Designing a minibinder against a Deferribacter DUF3783 protein

Our target is a DUF3783 domain-containing protein from Deferribacter. The site spans helices, loops and a short stretch of strand, with a mix of hydrophobic and charged side chains.

Here is the target: MRTTKILVCGMGEIEFGALCKMCEKEKFDEPVIVFEGHKDLLVKDLLKFQPDVENKKATKERMILFNDMPQQEIIRFIETYKKYGFPKPLFCVVTEHNVEWSIEYLLSHLVKEREEVERYHRMRQKR

And here is our starting binder, 64 residues in three helices: MRFIEPYWSPEEVRRIRRTVYSWVRELGMEDLFDEFEEIRRRVRDPHEAPRLFYQLILDRLWDQ

A model of the two together, with the target as the first chain:
Amino acid sequence: MRTTKILVCGMGEIEFGALCKMCEKEKFDEPVIVFEGHKDLLVKDLLKFQPDVENKKATKERMILFNDMPQQEIIRFIETYKKYGFPKPLFCVVTEHNVEWSIEYLLSHLVKEREEVERYHRMRQKR
Amino acid sequence: MRFIEPYWSPEEVRRIRRTVYSWVRELGMEDLFDEFEEIRRRVRDPHEAPRLFYQLILDRLWDQ
Repeated sequence: MRTTKILVCGMGEIEFGALCKMCEKEKFDEPVIVFEGHKDLLVKDLLKFQPDVENKKATKERMILFNDMPQQEIIRFIETYKKYGFPKPLFCVVTEHNVEWSIEYLLSHLVKEREEVERYHRMRQKR
Repeated sequence: MRFIEPYWSPEEVRRIRRTVYSWVRELGMEDLFDEFEEIRRRVRDPHEAPRLFYQLILDRLWDQ
């Protein structure tokens, strides 16, 4: 039984199609899109199976979630993704803790984390 | 966590440190160790600090 290695939120059909082409050409696992209708489902369940939903709107936040990928493949993905010109997403790695969270909770958490990091950088007065 | 303002369990700290330090060393971003420790001292919820460190690594990769 195969589990998903790359979950994606916050992309429309055309952009996700372009991402799928990138992954095929650059030999990454096929990504799986998560829609607004999936937001109450747990990461661990969505990694195994994507139920059909009526609400296929993109989530508000753009995220790419890596599961069971070697560190070097994650690095290669980020570099390739950026090179292809995609907008910066929230990147996330599946852990034994966040795998138990709903997509909605995970997205909220990552936004909060990003805000805290940005606040920290401003306090450090980066050049 | 809900009963006491939780601190990281020693096991969680060791696992995250081992994983994160390996990435930082492989990427040549050892200056992030100082930032990680500073964030640990400033973060109000200690369960958030390790994930913030992942975020710092990923942001640095994007900025390069």

The structures and outcomes are all computed rather than measured, so every effect on binding is a prediction. Each round alters the best design so far, the working design, and we carry changes forward only if they improve on it. Changes always refer to binder residues.

Round 1 is E5D+E38D+W62F. E5 has no lasting contact, E38 rests on target Y120, and W62 lies among target Y81, K82, P87, K88, P89 and F91. The variant scores above the start and becomes the working design. D38 adds a hydrogen bond to Y120, while F62 trades the prolines for target I78. Either could help, but we cannot divide the credit.

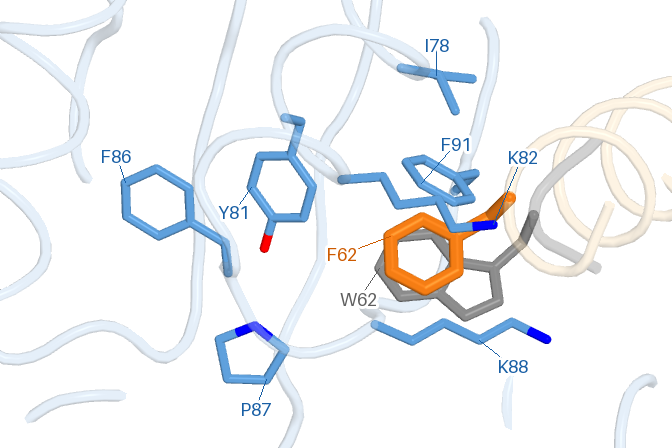
W62F, with the old side chain gray, the new one orange, and target residues including I78, Y81 and F91 blue. Throughout, dashed lines are the polar contacts of just the one model drawn; a bond that most other predictions lack is treated as absent in the text.

Round 2 tries L58I, in the third helix, where leucine nestles against target F66, I74, I78 and F91. This is a far poorer predicted binder, with no reliable placement on the target. The two residues are the same size, so the likely trouble is shape: isoleucine branches right beside the backbone.

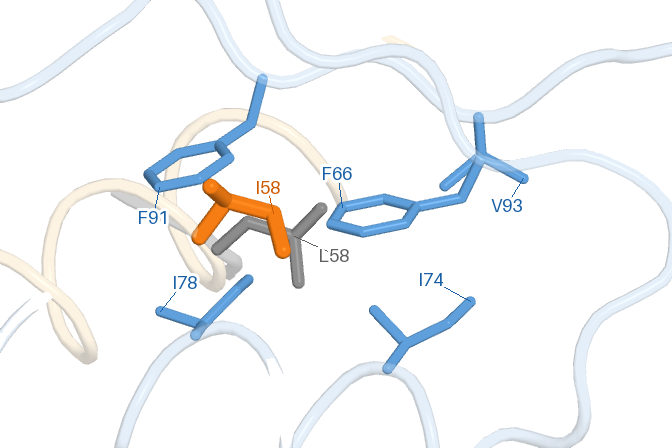
L58I overlaid on the earlier pose, with target F66, I74, I78 and F91.

Round 3 makes D34P, at a second-helix position with no regular target partner. It scores about level with the working design and is not kept. The binder shifts, but proline finds no partner either, which may explain the tolerance.

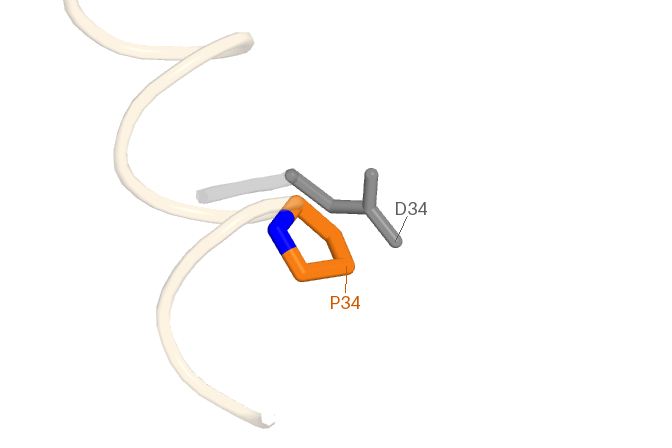
D34P, with the old binder overlaid on the new pose and no target residue near enough to draw.

Round 4 is W23M. This first-helix tryptophan hydrogen-bonds to target Q71 and leans on Q71 and I74. The variant is predicted to bind better, and we keep it. Methionine touches target Q71 and I75, while binder Q55 gains contact with target F91 and C92. Perhaps a slimmer, flexible side chain lets the helices settle more comfortably.

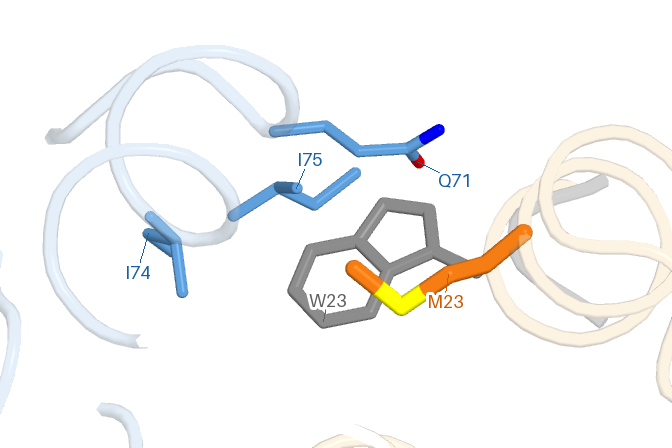
W23M beside target Q71, I74 and I75.

Round 5 tests E35I. The glutamate touches target Y120, hydrogen-bonds to H121 and forms a salt bridge with R124. The result is far inferior by the score. Isoleucine holds none of these partners and the binder sits differently, suggesting that these polar links help position it.

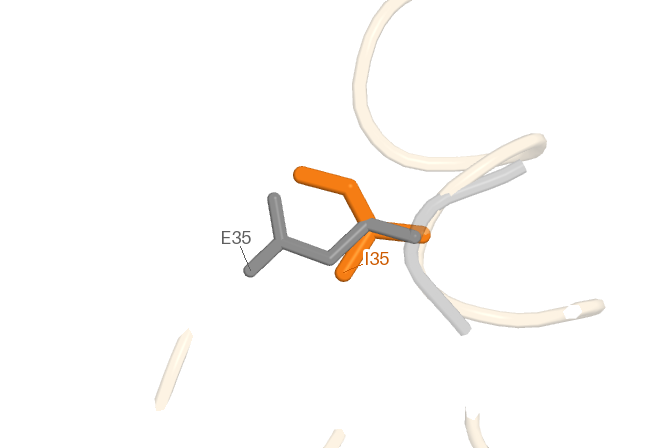
E35I, with the old binder superimposed on the new pose and no target residue in drawing range.

Round 6 combines D38E+E48R+D59S. D38 hydrogen-bonds to target Y120, E48 sits near the like-charged target E113, and D59 rests against target K88. The combination scores below the working design. R48 pairs with target E116 and S59 hydrogen-bonds to K88, but E38 loses Y120, and binder E35 loses its salt bridge. Those losses may outweigh the gains.

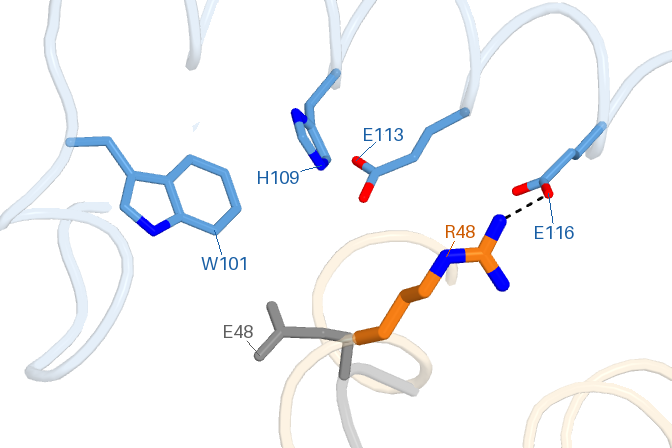
E48R with target W101, H109, E113 and E116.

Round 7 is M23I+R44K+E48D. M23 touches target Q71 and I75, R44 has no stable partner, and E48 neighbors target E113. Predicted binding is much worse. I23 loses I75, and D48, despite a hydrogen bond to target H109, still puts negative charge beside E113. Binder E35 also loses its salt bridge, so several causes are plausible.

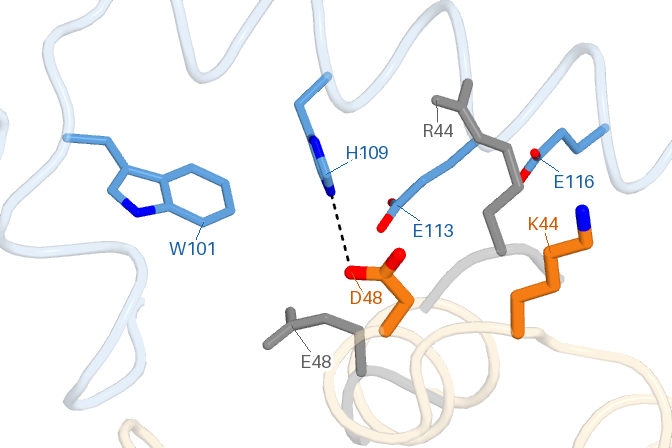
R44K+E48D with target H109, E113 and E116.

Round 8 brings E12H+Y54W+F62W. E12 lies against target E96, Y54 against target I74 and V93, and F62 against the patch around target I78 and Y81. The variant scores far below the working design. H12 disengages, W54 adds target Q71, and W62 again takes the prolines in place of I78. The larger rings may fit less well, though neither is tested alone.

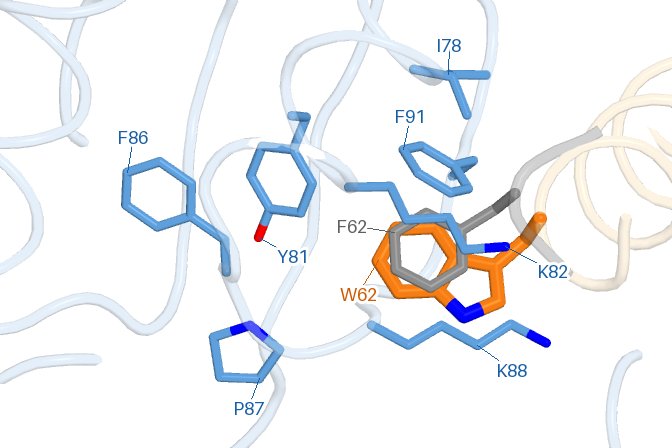
F62W among target I78, Y81, P87 and F91.

Round 9 makes Y7E+E35I+D38W. Y7 has no lasting contact, while E35 and D38 between them engage target Y120, H121 and R124. This is a much poorer predicted binder, without a dependable pose. E35I is very costly by itself and could be explanation enough.

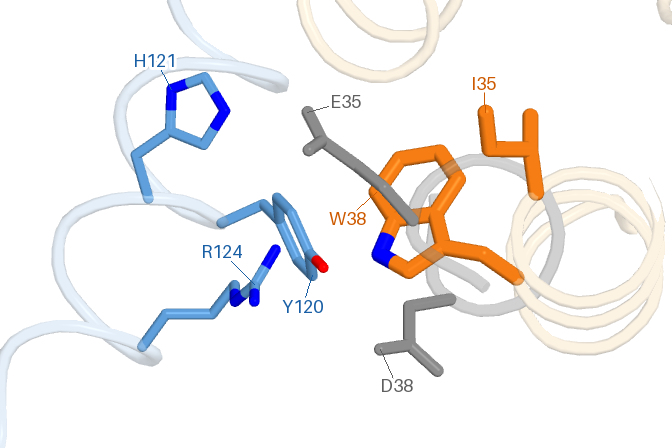
E35I+D38W placed on the earlier pose, beside target Y120, H121 and R124.

Round 10 is T19V+E26D+D63N. T19 grazes target Q71, E26 hydrogen-bonds to target Q71 and Q72, and D63 forms a salt bridge with target K88. The variant is far inferior by the score, and its placement is uncertain. Shorter reach at 26 or the missing charge at 63 might be responsible.

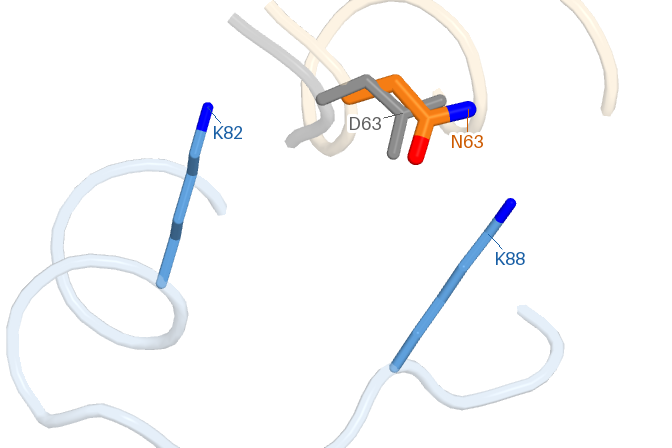
D63N near target K82 and K88.

Round 11 tries R2P+D34P+L58F. Only L58 has regular partners, the hydrophobic group around target I78 and F91. This variant scores above the working design and replaces it. F58 keeps target I74, I78 and F91 and exchanges F66 for V93, while binder S22 gains hydrogen bonding to target Q71. A flat ring plausibly suits this patch, though the prolines could contribute without touching it.

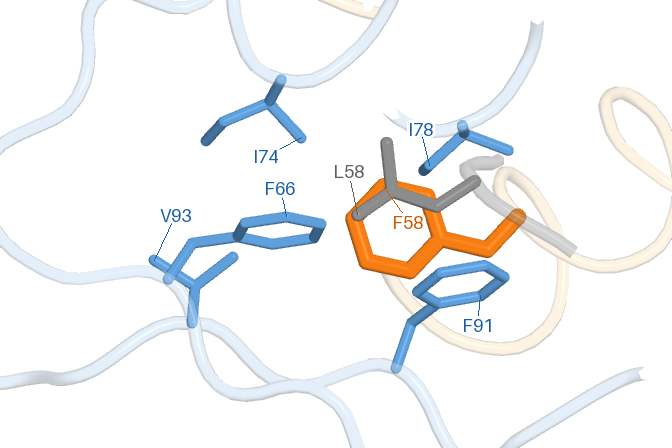
L58F amid target F66, I74, I78, F91 and V93.

Round 12 is M23H+Y54N+L61M. On the target, M23 contacts Q71, Y54 contacts V93, and L61 contacts I75, I78 and E79. The variant is predicted to bind far worse. The binder shifts, H23 only brushes Q71, N54 lets go of V93, and M61 loses E79. Lost packing seems a likely cause.

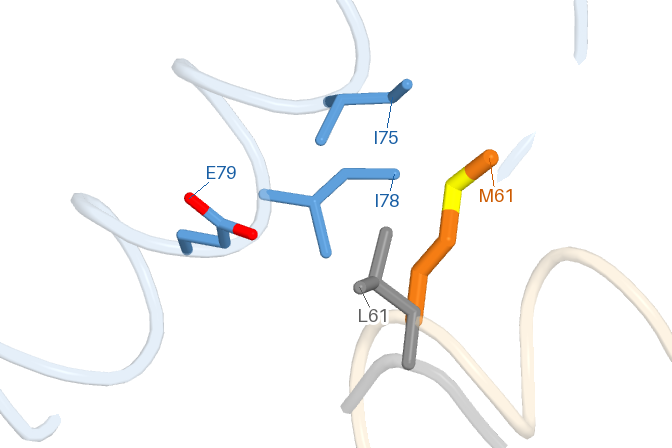
L61M against target I75, I78 and E79.

Round 13 pairs D38V+R51Y. D38 hydrogen-bonds to target Y120, and R51 lies on target W101 while forming a salt bridge with E113. The pair scores far below the working design. Y51 keeps W101 and finds hydrogen bonds to target T95 and N98, but the salt bridge is gone, as is the hydrogen bond to Y120. Apparently the new bonds do not compensate.

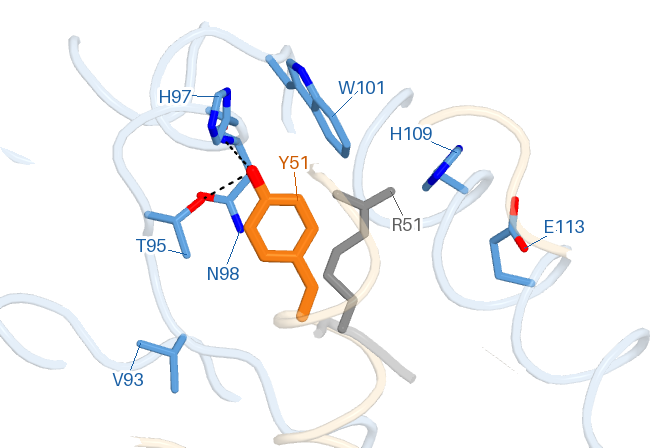
R51Y with target T95, N98, W101 and E113.

Round 14 makes E48D+R51M+L56E. E48 and R51 both meet target E113, and L56 rests on target V117 and H121. The result is far inferior by the score, and no trustworthy pose emerges. Removing a positive charge and adding a negative one probably suits this acidic stretch badly, especially with the new glutamate facing a valine.

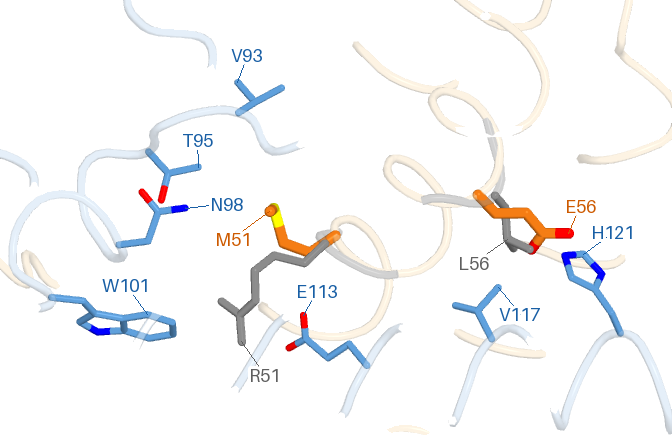
R51M+L56E overlaid on the earlier pose, with target W101, E113, V117 and H121.

Round 15 is E48R+L52M, where both old residues touch target E113. The variant is a better predicted binder, and both changes go forward. R48 forms salt bridges with target E113 and E116, and M52 extends along E113, E116, V117 and Y120. Repulsion turns into attraction and packing broadens, so both may help. Recall, though, that E48R is not enough in the company it keeps in round 6.

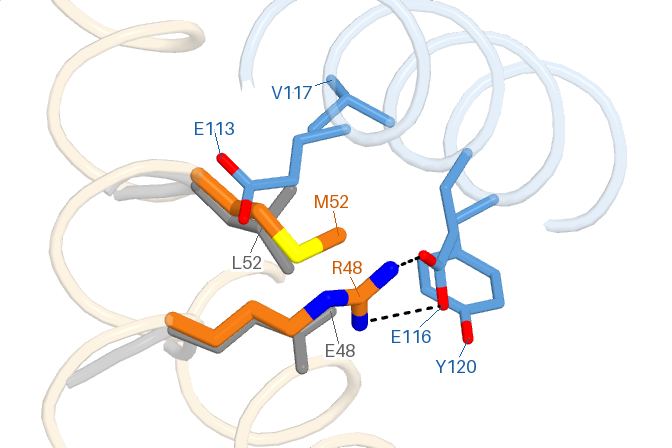
E48R+L52M along target E113, E116, V117 and Y120.

Round 16 tries S22W+R48L+F62T. S22 hydrogen-bonds to target Q71, R48 pairs with the target glutamates, and F62 covers the patch around target Y81. Predicted binding is much worse, with no reliable pose. Crowding at 22, lost charge at 48 and the missing ring at 62 are all candidates.

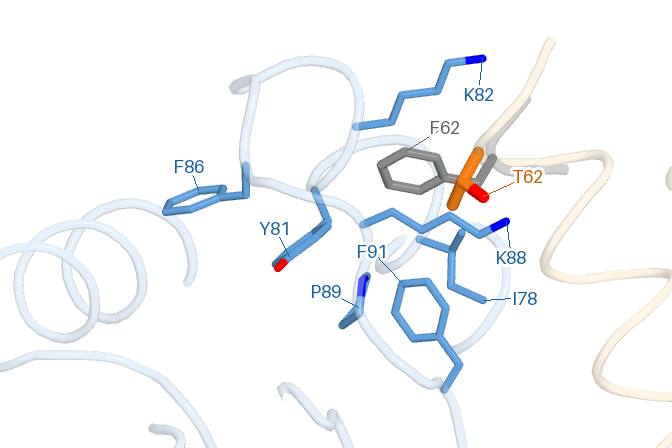
F62T with target I78, Y81, K82 and F91.

Round 17 is L27K+I39V+D63E, whose old residues meet target I75, Y120 and K88, respectively. It scores far below the working design. K27 keeps I75 and adds a salt bridge to target E79, and E63 still pairs with K88. V39 loses Y120 and a few contacts elsewhere disappear, but this hardly explains so large a drop.

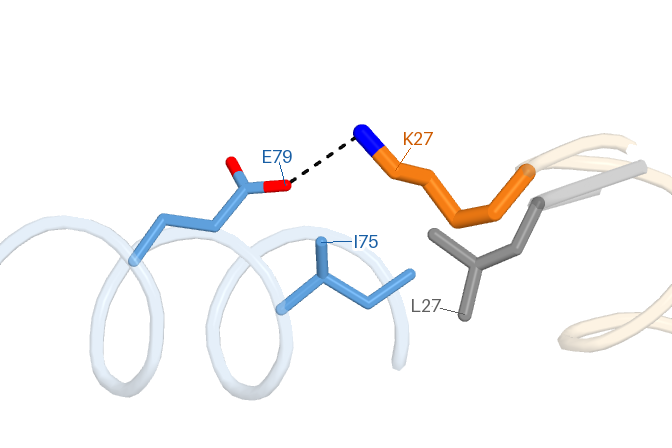
L27K beside target I75 and E79.

Round 18 combines P34S+R48N+Q64D. P34 skims target R124, R48 bridges target E113 and E116, and Q64 has a backbone hydrogen bond with target K82. The variant is a far poorer predicted binder. The backbone bond survives, while S34 and N48 have no lasting partners. The lost salt bridges are the natural suspect, though not an isolated one.

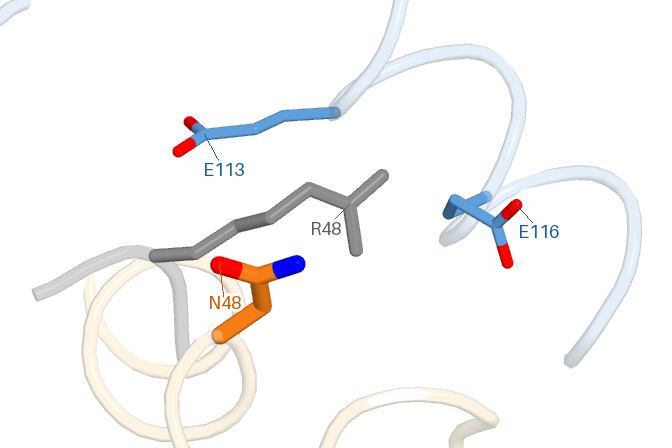
R48N near target E113 and E116.

Round 19 is E26R+R48K+D59S. E26 hydrogen-bonds to target Q71 and Q72, R48 pairs with target E113 and E116, and D59 with target K88. The variant is superior by the score, and we keep it. R26 still hydrogen-bonds to Q71 and lies along target Q72 and I75, K48 retains the bridge to E116, and S59 hydrogen-bonds to K88. Arginine's longer reach may help, but the changes arrive together.

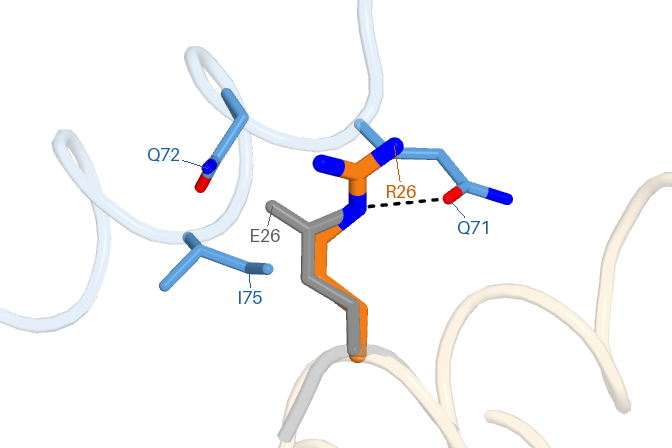
E26R with target Q71, Q72 and I75.

That gives us the best design of the run, which scores far above the start and has a confidently predicted interface. It carries R2P+E5D+W23M+E26R+D34P+E38D+E48K+L52M+L58F+D59S+W62F.

Its sequence is: MPFIDPYWSPEEVRRIRRTVYSMVRRLGMEDLFPEFEDIRRRVRDPHKAPRMFYQLIFSRLFDQ

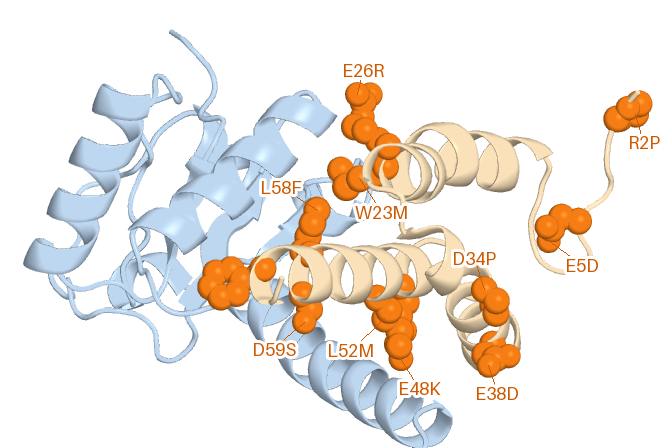
The whole final complex, with the target pale blue, the binder pale orange and side chains that differ from the start as orange spheres.

So what does this target want? The predictions favor a hydrophobic face on the binder's third helix, with F58, L61 and F62 covering the surface around target I78 and F91, and Y54 on target V93. Earlier in that helix, they favor lysine or arginine at 48 and arginine at 51, facing target E113 and E116, with M52 and L56 against target V117.

On the flanks, they favor the binder's acidic E35 and D38 near target H121 and R124, and a flexible M23, with S22 and R26 hydrogen-bonding, around target Q71.

The clearest things to avoid are isoleucine at 58 or 35, each tested alone. With less certainty, since the changes come in groups, the predictions also disfavor tryptophan or threonine at 62 and the loss of positive charge at 48 or 51.